# Side-chain changes in a nanobody designed against GroES

The target was the protein GroES from vascular plants (Tracheophyta).

Target sequence: MASIASRFTPLLDRVLVEKLVPPAKSVGGVLLPETQKHINAGTVVAVGQGVYNTDGEIVPNLCKVGDKVLLPDWGGVEIKLEDKSYEVFRDKSILAIMSDFE

Starting nanobody, numbered sequentially along the chain: DVQLVESGGGLVQPGGSLRLSCAASGFTFSGYYMGWFRQAPGKEREFIGAISSLGSKTYYAVSEKGRFTISRDNSKNTLYLQMNSLRPEDTAVYYCAAIDPFSDGIYSPSEYDYWGQGTLVTVSS

In silico complex, binder last:
Amino acid sequence: MASIASRFTPLLDRVLVEKLVPPAKSVGGVLLPETQKHINAGTVVAVGQGVYNTDGEIVPNLCKVGDKVLLPDWGGVEIKLEDKSYEVFRDKSILAIMSDFE
Amino acid sequence: DVQLVESGGGLVQPGGSLRLSCAASGFTFSGYYMGWFRQAPGKEREFIGAISSLGSKTYYAVSEKGRFTISRDNSKNTLYLQMNSLRPEDTAVYYCAAIDPFSDGIYSPSEYDYWGQGTLVTVSS
């Protein structure tokens, strides 16, 4: 957490998300539908400062570091850092902030 | 100037294969998602598939499952479409297009910022 947050500063309305690793496939590579619903989700690891409004003031992003978030099916800029995969999204493109989801 | 130039189209027999290329210039190719569309005579432009900026994610129209493969080579600024098991119904002008990874959709032609001129693929005996 701290190392990536100190080394990657998203600009404006962007947020850096560490993708949730989907569960491994069952033995033999068969997914069990009722237990393998894949949610495109991740944890916010860095956030930009926000965007300027028409008065020139910064409107902060809604996502905060540590938030668990639901991601759209497509979009985002892929990044691989230190053997981990991240994606950069706009704050407005995040579908939801999830509480107490696993 | 931004240019997308498709090539590799032509006449091919049913059941055959064809590889289309799309050469890009005038913009940062590795910063864009790329898509393939086609338009048959008298039809609307149809989404075929798209590929993420670094190629780690691909998206295909349901109707094309298993027959077409999208790839890209960012060192050559080139997008590819491998088409296998071609049918007469695949006859169309094929277009490549570029879309900002932060736009609102990859399936609609109206969301794409840049377009090629197209390459004709004819599947006929």

All structures and outcomes were computed rather than measured, with each effect judged by comparing predicted interfaces.

Candidate 1. I106R, in CDR3 of the starting design, was predicted to favor complex formation strongly. Isoleucine had rested against the target's Trp74, and arginine kept that contact while adding a salt bridge to the neighboring Asp73. Its long stem and charged tip plausibly suited this adjacent aromatic and acidic pair. Elsewhere, the binder's Ala50 and Ser103 gained contacts with Trp74, and its Ser53 gained a hydrogen bond to target Glu78. This candidate became the template, the design on which further changes were made.

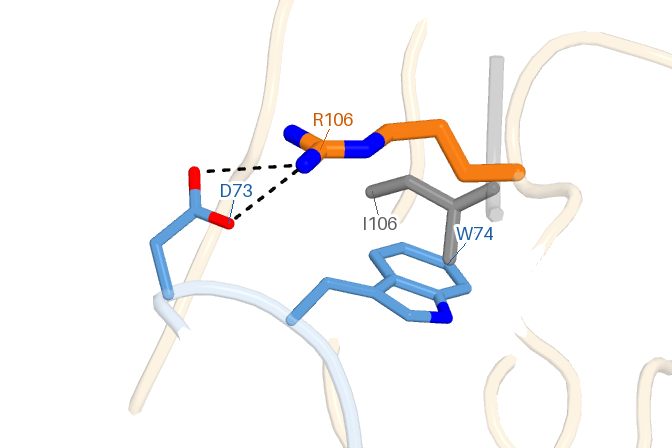
I106R is shown near Asp73 and Trp74, with the old side chain gray, the new one orange and the target's residues blue. In every panel, a dashed line is a polar contact in that particular model; the description keeps to bonds found in a majority of the models.

Candidate 2. The binder with Y33M/R106G was a weaker predicted hit than the template. In CDR1, methionine still lay against the target's Trp74 and Gly75 but lacked tyrosine's hydrogen bonds to the backbone of Gly75 and Gly76. Glycine at 106 gave up the Asp73 salt bridge and only grazed Trp74. Either loss could have mattered, and neither change was kept.

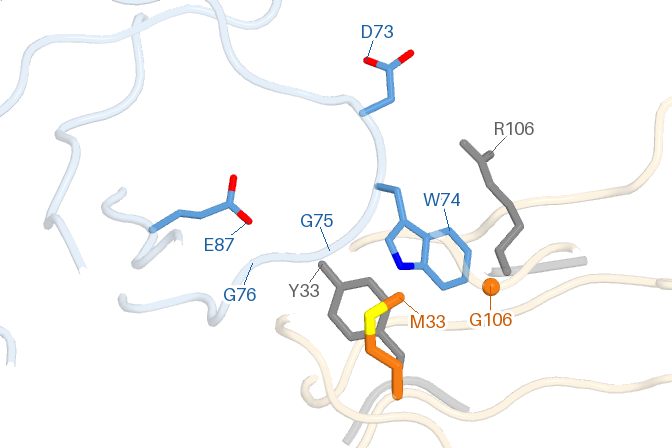
Y33M/R106G is shown with target residues Asp73, Trp74, Gly75, Gly76 and Glu87.

Candidate 3. The Y59K variant was set against the template, and its modelled binding was inferior. This CDR2 tyrosine had leaned on the target's Asp73 and Trp74 and hydrogen-bonded to the Asp73 backbone. Lysine preserved the packing and traded that bond for a salt bridge, while the binder's Ile99 and Ser103 lost contacts with Trp74. Another charge pair at Asp73 apparently did not repay a looser fit around this loop.

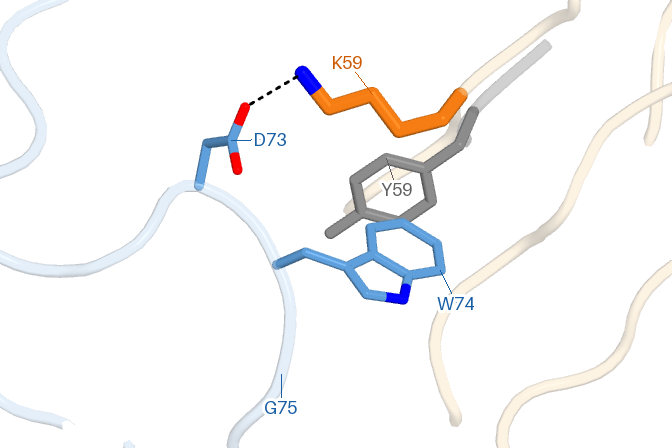
Y59K is shown with target residues Asp73, Trp74 and Gly75.

Candidate 4. S52T/L54I, in CDR2, likely disfavored complex formation. The binder's Ser52 and the backbone of its Leu54 had both hydrogen-bonded to Glu78, on a target strand. Both bonds disappeared, as did the one from binder Ser53, although isoleucine still touched Glu78. Threonine and isoleucine branch close to the backbone, so either may have distorted the loop that presented these donors.

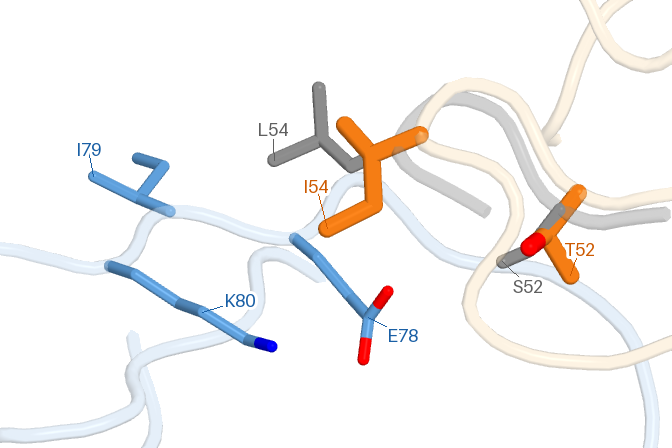
S52T/L54I is shown with target residues Glu78, Ile79 and Lys80.

Candidate 5. With P101W, the binder was computed to be a far weaker hit than the template. This CDR3 proline had sat against the target's Val77 and made a backbone-to-backbone hydrogen bond with Gly76. The variant could not be placed reliably on the target, so its contacts were unknown. Tryptophan may have been too bulky where the two backbones met, or the loop may have needed proline's rigidity.

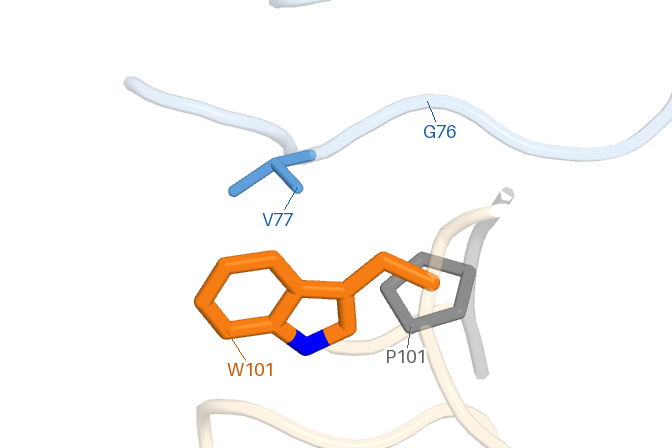
P101W is shown with target residues Gly76 and Val77.

Candidate 6. Compared with the template, the L54N/R106V variant had far inferior predicted binding. It removed both the leucine that rested on the target's Glu78 and the arginine that engaged Asp73 and Trp74. No trustworthy arrangement of the complex emerged, so the damage could not be traced to new contacts or divided between the changes.

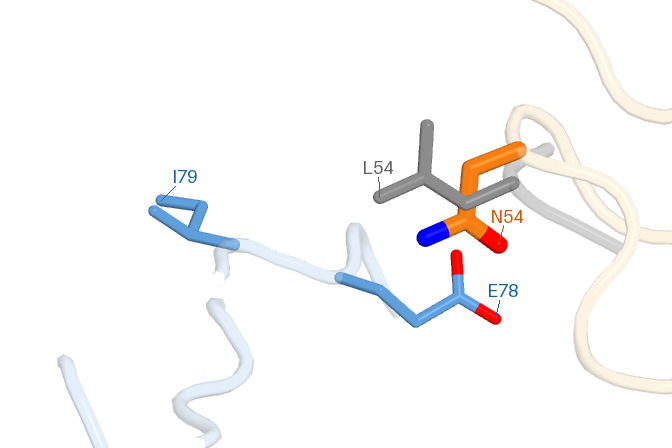
L54N is shown with target residues Glu78 and Ile79.

Candidate 7. K57R, in CDR2, likely left complex formation about unaffected. Like lysine, arginine formed a salt bridge with the target's Glu87, hydrogen-bonded to the Gly75 backbone and sat near the positive charge of target Lys19. It also reached Glu78, but that extra salt bridge brought no evident benefit. The template retained lysine.

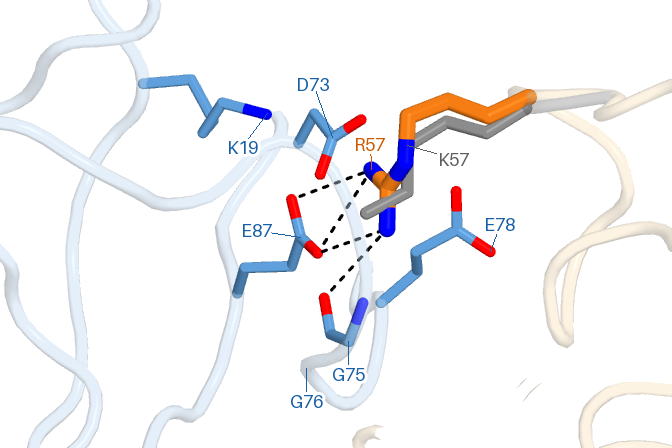
K57R is shown with target residues Lys19, Asp73, Gly75, Gly76, Glu78 and Glu87.

Candidate 8. The binder carrying R106F was a much weaker predicted hit than the template. Phenylalanine maintained contact with the target's Trp74 but could not form the salt bridge to Asp73. With no other contacts altered, the result suggested that packing alone was insufficient here and that arginine's charged tip contributed substantially.

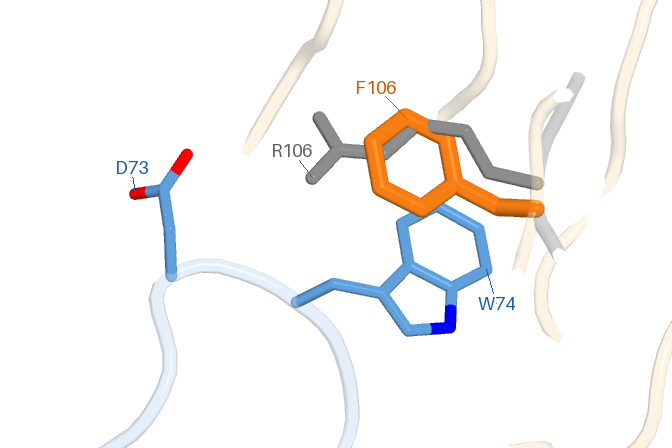
R106F is shown with target residues Asp73 and Trp74.

Candidate 9. The S53N/S103K variant was weighed against the template, and its computed binding was far superior. In CDR2, Ser53 had hydrogen-bonded to the target's Glu78; asparagine bonded to that residue's backbone and also nestled against Val77 and Glu78. In CDR3, Lys103 kept the backbone hydrogen bond that serine had made to target Trp74. The binder's Tyr33 also gained packing against target Gly76. The new contacts pointed toward asparagine's longer reach, but neither change was tested alone. Both were carried forward with Arg106 as the new template.

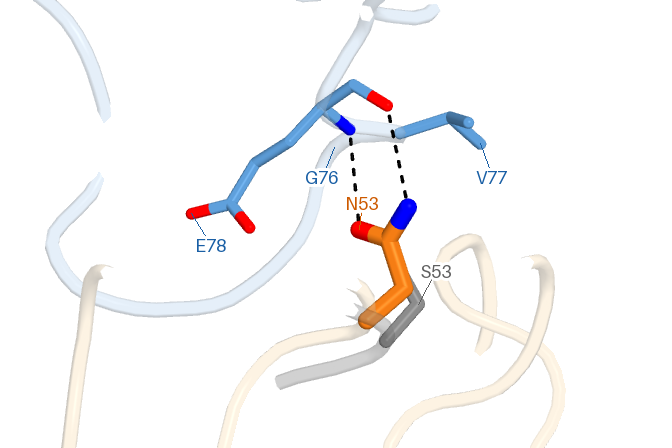
S53N is shown with target residues Gly76, Val77 and Glu78.

Candidate 10. Y33T was predicted to disfavor complex formation strongly. Tyrosine had covered the target's Trp74, Gly75 and Gly76 and hydrogen-bonded to both glycines, whereas threonine reached only Trp74. The binder's Lys57 also lost its bond to Gly75, and Arg106 its salt bridge to target Asp73. Glycines leave their backbone accessible, which probably suited a flat ring tipped with a hydroxyl.

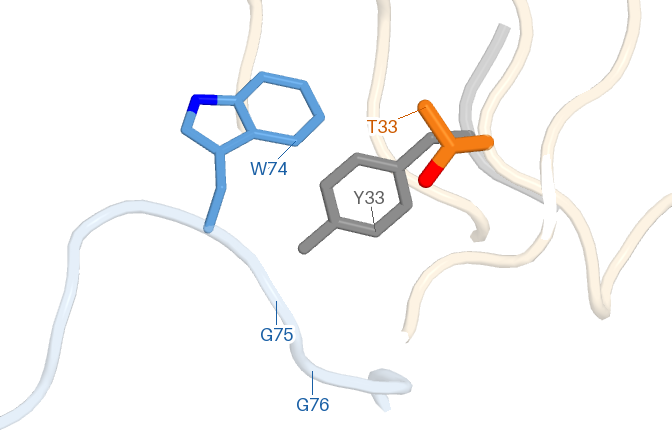
Y33T is shown with target residues Trp74, Gly75 and Gly76.

Candidate 11. The K57H binder was modelled as a weaker hit than the template. Histidine relieved the close approach of like charges at the target's Lys19 and hydrogen-bonded to both Lys19 and Glu87. However, the Glu87 salt bridge and the Gly75 bond were gone, as was the backbone bond between binder Pro101 and target Gly76. Removing a possible repulsion seemed to cost more than it saved.

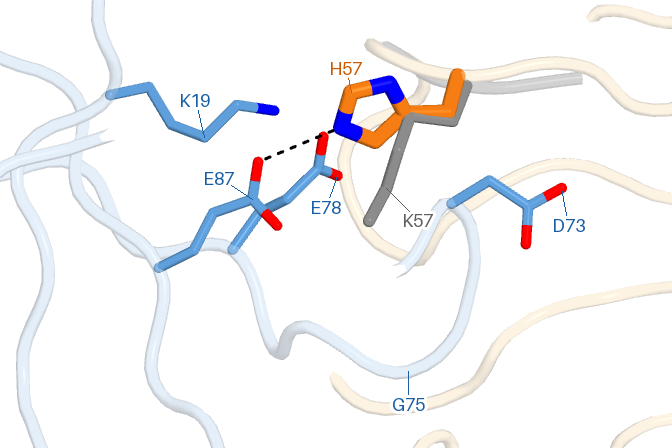
K57H is shown with target residues Lys19, Asp73, Gly75, Glu78 and Glu87.

Candidate 12. Set beside the template, the A50M/K103F variant showed far inferior predicted binding. Methionine, in CDR2, touched the target's Trp74 as alanine had, while phenylalanine replaced a backbone hydrogen bond to Trp74 with packing. The binder's Tyr33, Tyr59 and Ile99 lost packing against target Gly76, Asp73 and Trp74, respectively. Added bulk may have crowded this loop, though the responsible change was not isolated.

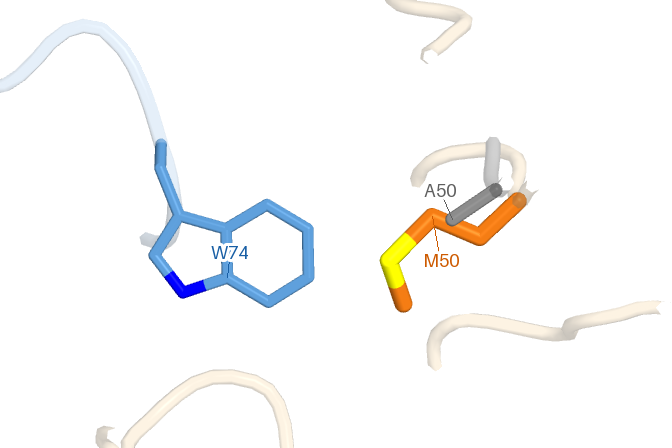
A50M is shown with target residue Trp74.

Candidate 13. R106L likely disfavored complex formation by a wide margin. Leucine still met the target's Trp74 but offered no charge to Asp73. The binder's Ala50 and Ile99 also slipped off Trp74, and its Tyr33 lost packing against target Gly76. As with isoleucine and phenylalanine, a purely hydrophobic side chain appeared to do only part of this position's job.

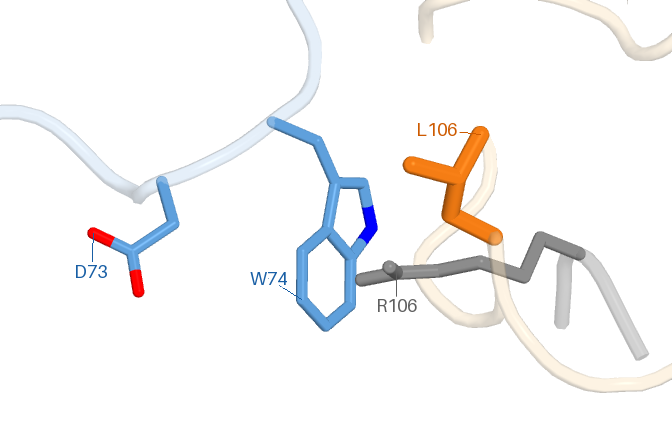
R106L is shown with target residues Asp73 and Trp74.

Candidate 14. The binder with N53E/R106K was a far weaker computed hit than the template. Lysine preserved both the salt bridge to the target's Asp73 and the contact with Trp74. Glutamate kept the bond to the backbone of target Glu78 but lost asparagine's packing, and the binder's Ser52 and Leu54 lost their bonds to Glu78. Repulsion between the two glutamates was a plausible cause, although a cost from lysine could not be excluded.

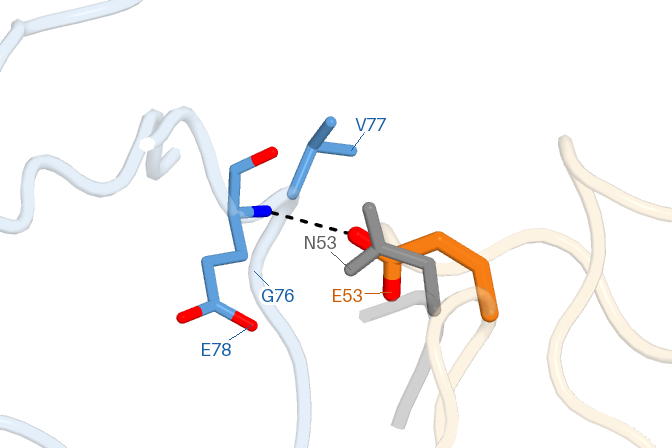
N53E is shown with target residues Gly76, Val77 and Glu78.

Candidate 15. The Y33S/S52G variant was compared with the template, and its expected binding was far inferior. Serine at 33 touched the target's Trp74 but no longer held Gly75 or Gly76, and glycine at 52 had no hydroxyl to offer target Glu78. The binder's Asn53 and Lys57 made new contacts with Glu78, which evidently did not compensate for trimming both side chains.

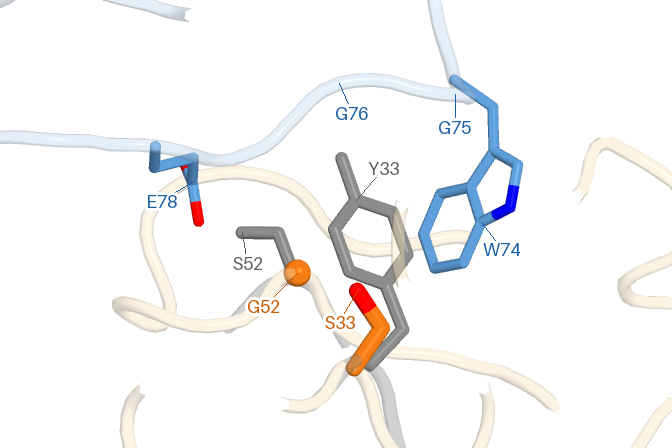
Y33S/S52G is shown with target residues Trp74, Gly75, Gly76 and Glu78.

Candidate 16. K57S/D104S likely disfavored complex formation. Serine at 57 only brushed the target's Glu78, giving up lysine's links to Glu87 and Gly75. Position 104, in CDR3, had scant contact with target Trp74 before or after. The contacts therefore implicated position 57, in keeping with K57H, although the loss of aspartate might also have contributed.

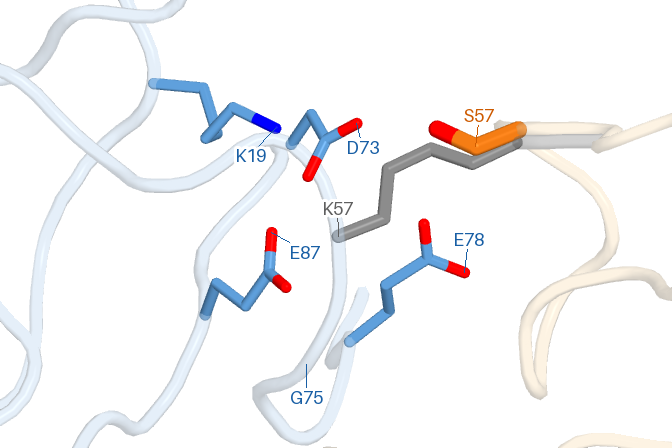
K57S is shown with target residues Lys19, Asp73, Gly75, Glu78 and Glu87.

Candidate 17. With Y33D/N53W, the binder was a much weaker predicted hit than the template. A short acid replaced the ring that covered the target's Trp74 to Gly76, and a bulky ring replaced the amide fitted against Val77 and Glu78. The modelled complex was too uncertain to show which change did the harm, and the template stood.

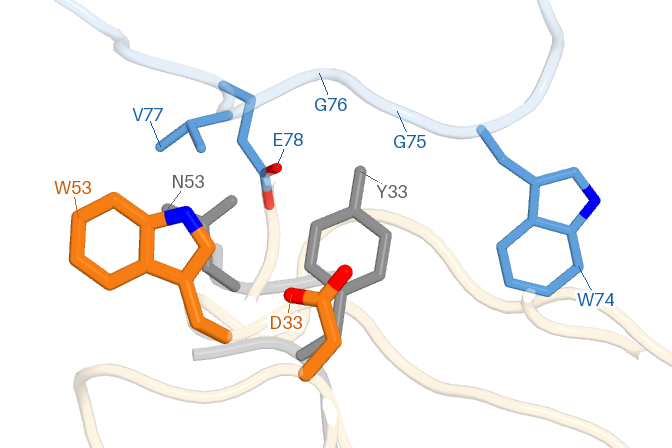
Y33D/N53W is shown with target residues Trp74, Gly75, Gly76, Val77 and Glu78.

The best design overall was candidate 9, which carried S53N/S103K/I106R relative to the start. Its interface was modelled with confidence, and its predicted binding was far better than that of the starting nanobody.

Final sequence: DVQLVESGGGLVQPGGSLRLSCAASGFTFSGYYMGWFRQAPGKEREFIGAISNLGSKTYYAVSEKGRFTISRDNSKNTLYLQMNSLRPEDTAVYYCAAIDPFKDGRYSPSEYDYWGQGTLVTVSS

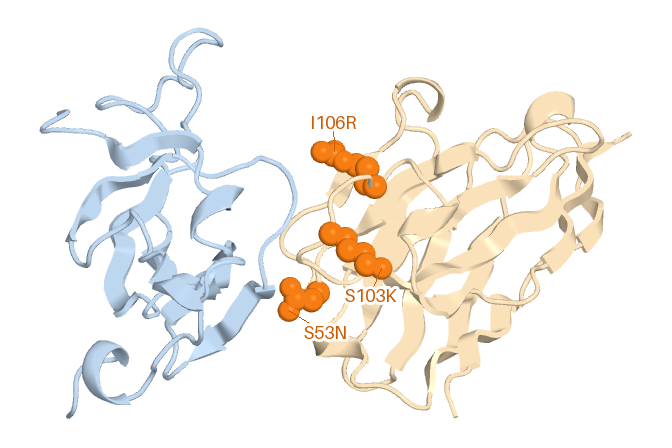
The whole final complex is shown with the target pale blue, the binder pale orange and the side chains of S53N/S103K/I106R as orange spheres.

Taken together, the predictions favored a binder that gripped the target's loop from Asp73 to Gly76 with both packing and polar bonds. Arginine at binder position 106 served Asp73 and Trp74 at once, and tyrosines at 33 and 59 combined ring contacts with hydrogen bonds to the target backbone. The binder's Ala50, Ile99 and the backbone of Lys103 completed the setting around Trp74.

Along the target's strands, the predictions favored neutral hydrogen-bond donors around Glu78, supplied by the binder's Ser52, Asn53, Ser56 and Leu54 backbone, together with lysine or arginine at 57 facing target Glu87. Proline was preferred to tryptophan at binder position 101. The binder's Phe102 lay against target Val77, Val88, Phe89 and Arg90, though, like Ser56 and Ile99, it was never varied.

The predictions disfavored hydrophobic residues at binder position 106, short side chains at 33, lysine at 59 and loss of the positive charge at 57. Less certainly, because these changes came in pairs, they also argued against branching near the backbone at 52 and 54, an acid or a large ring at 53, and added bulk at 50 and 103.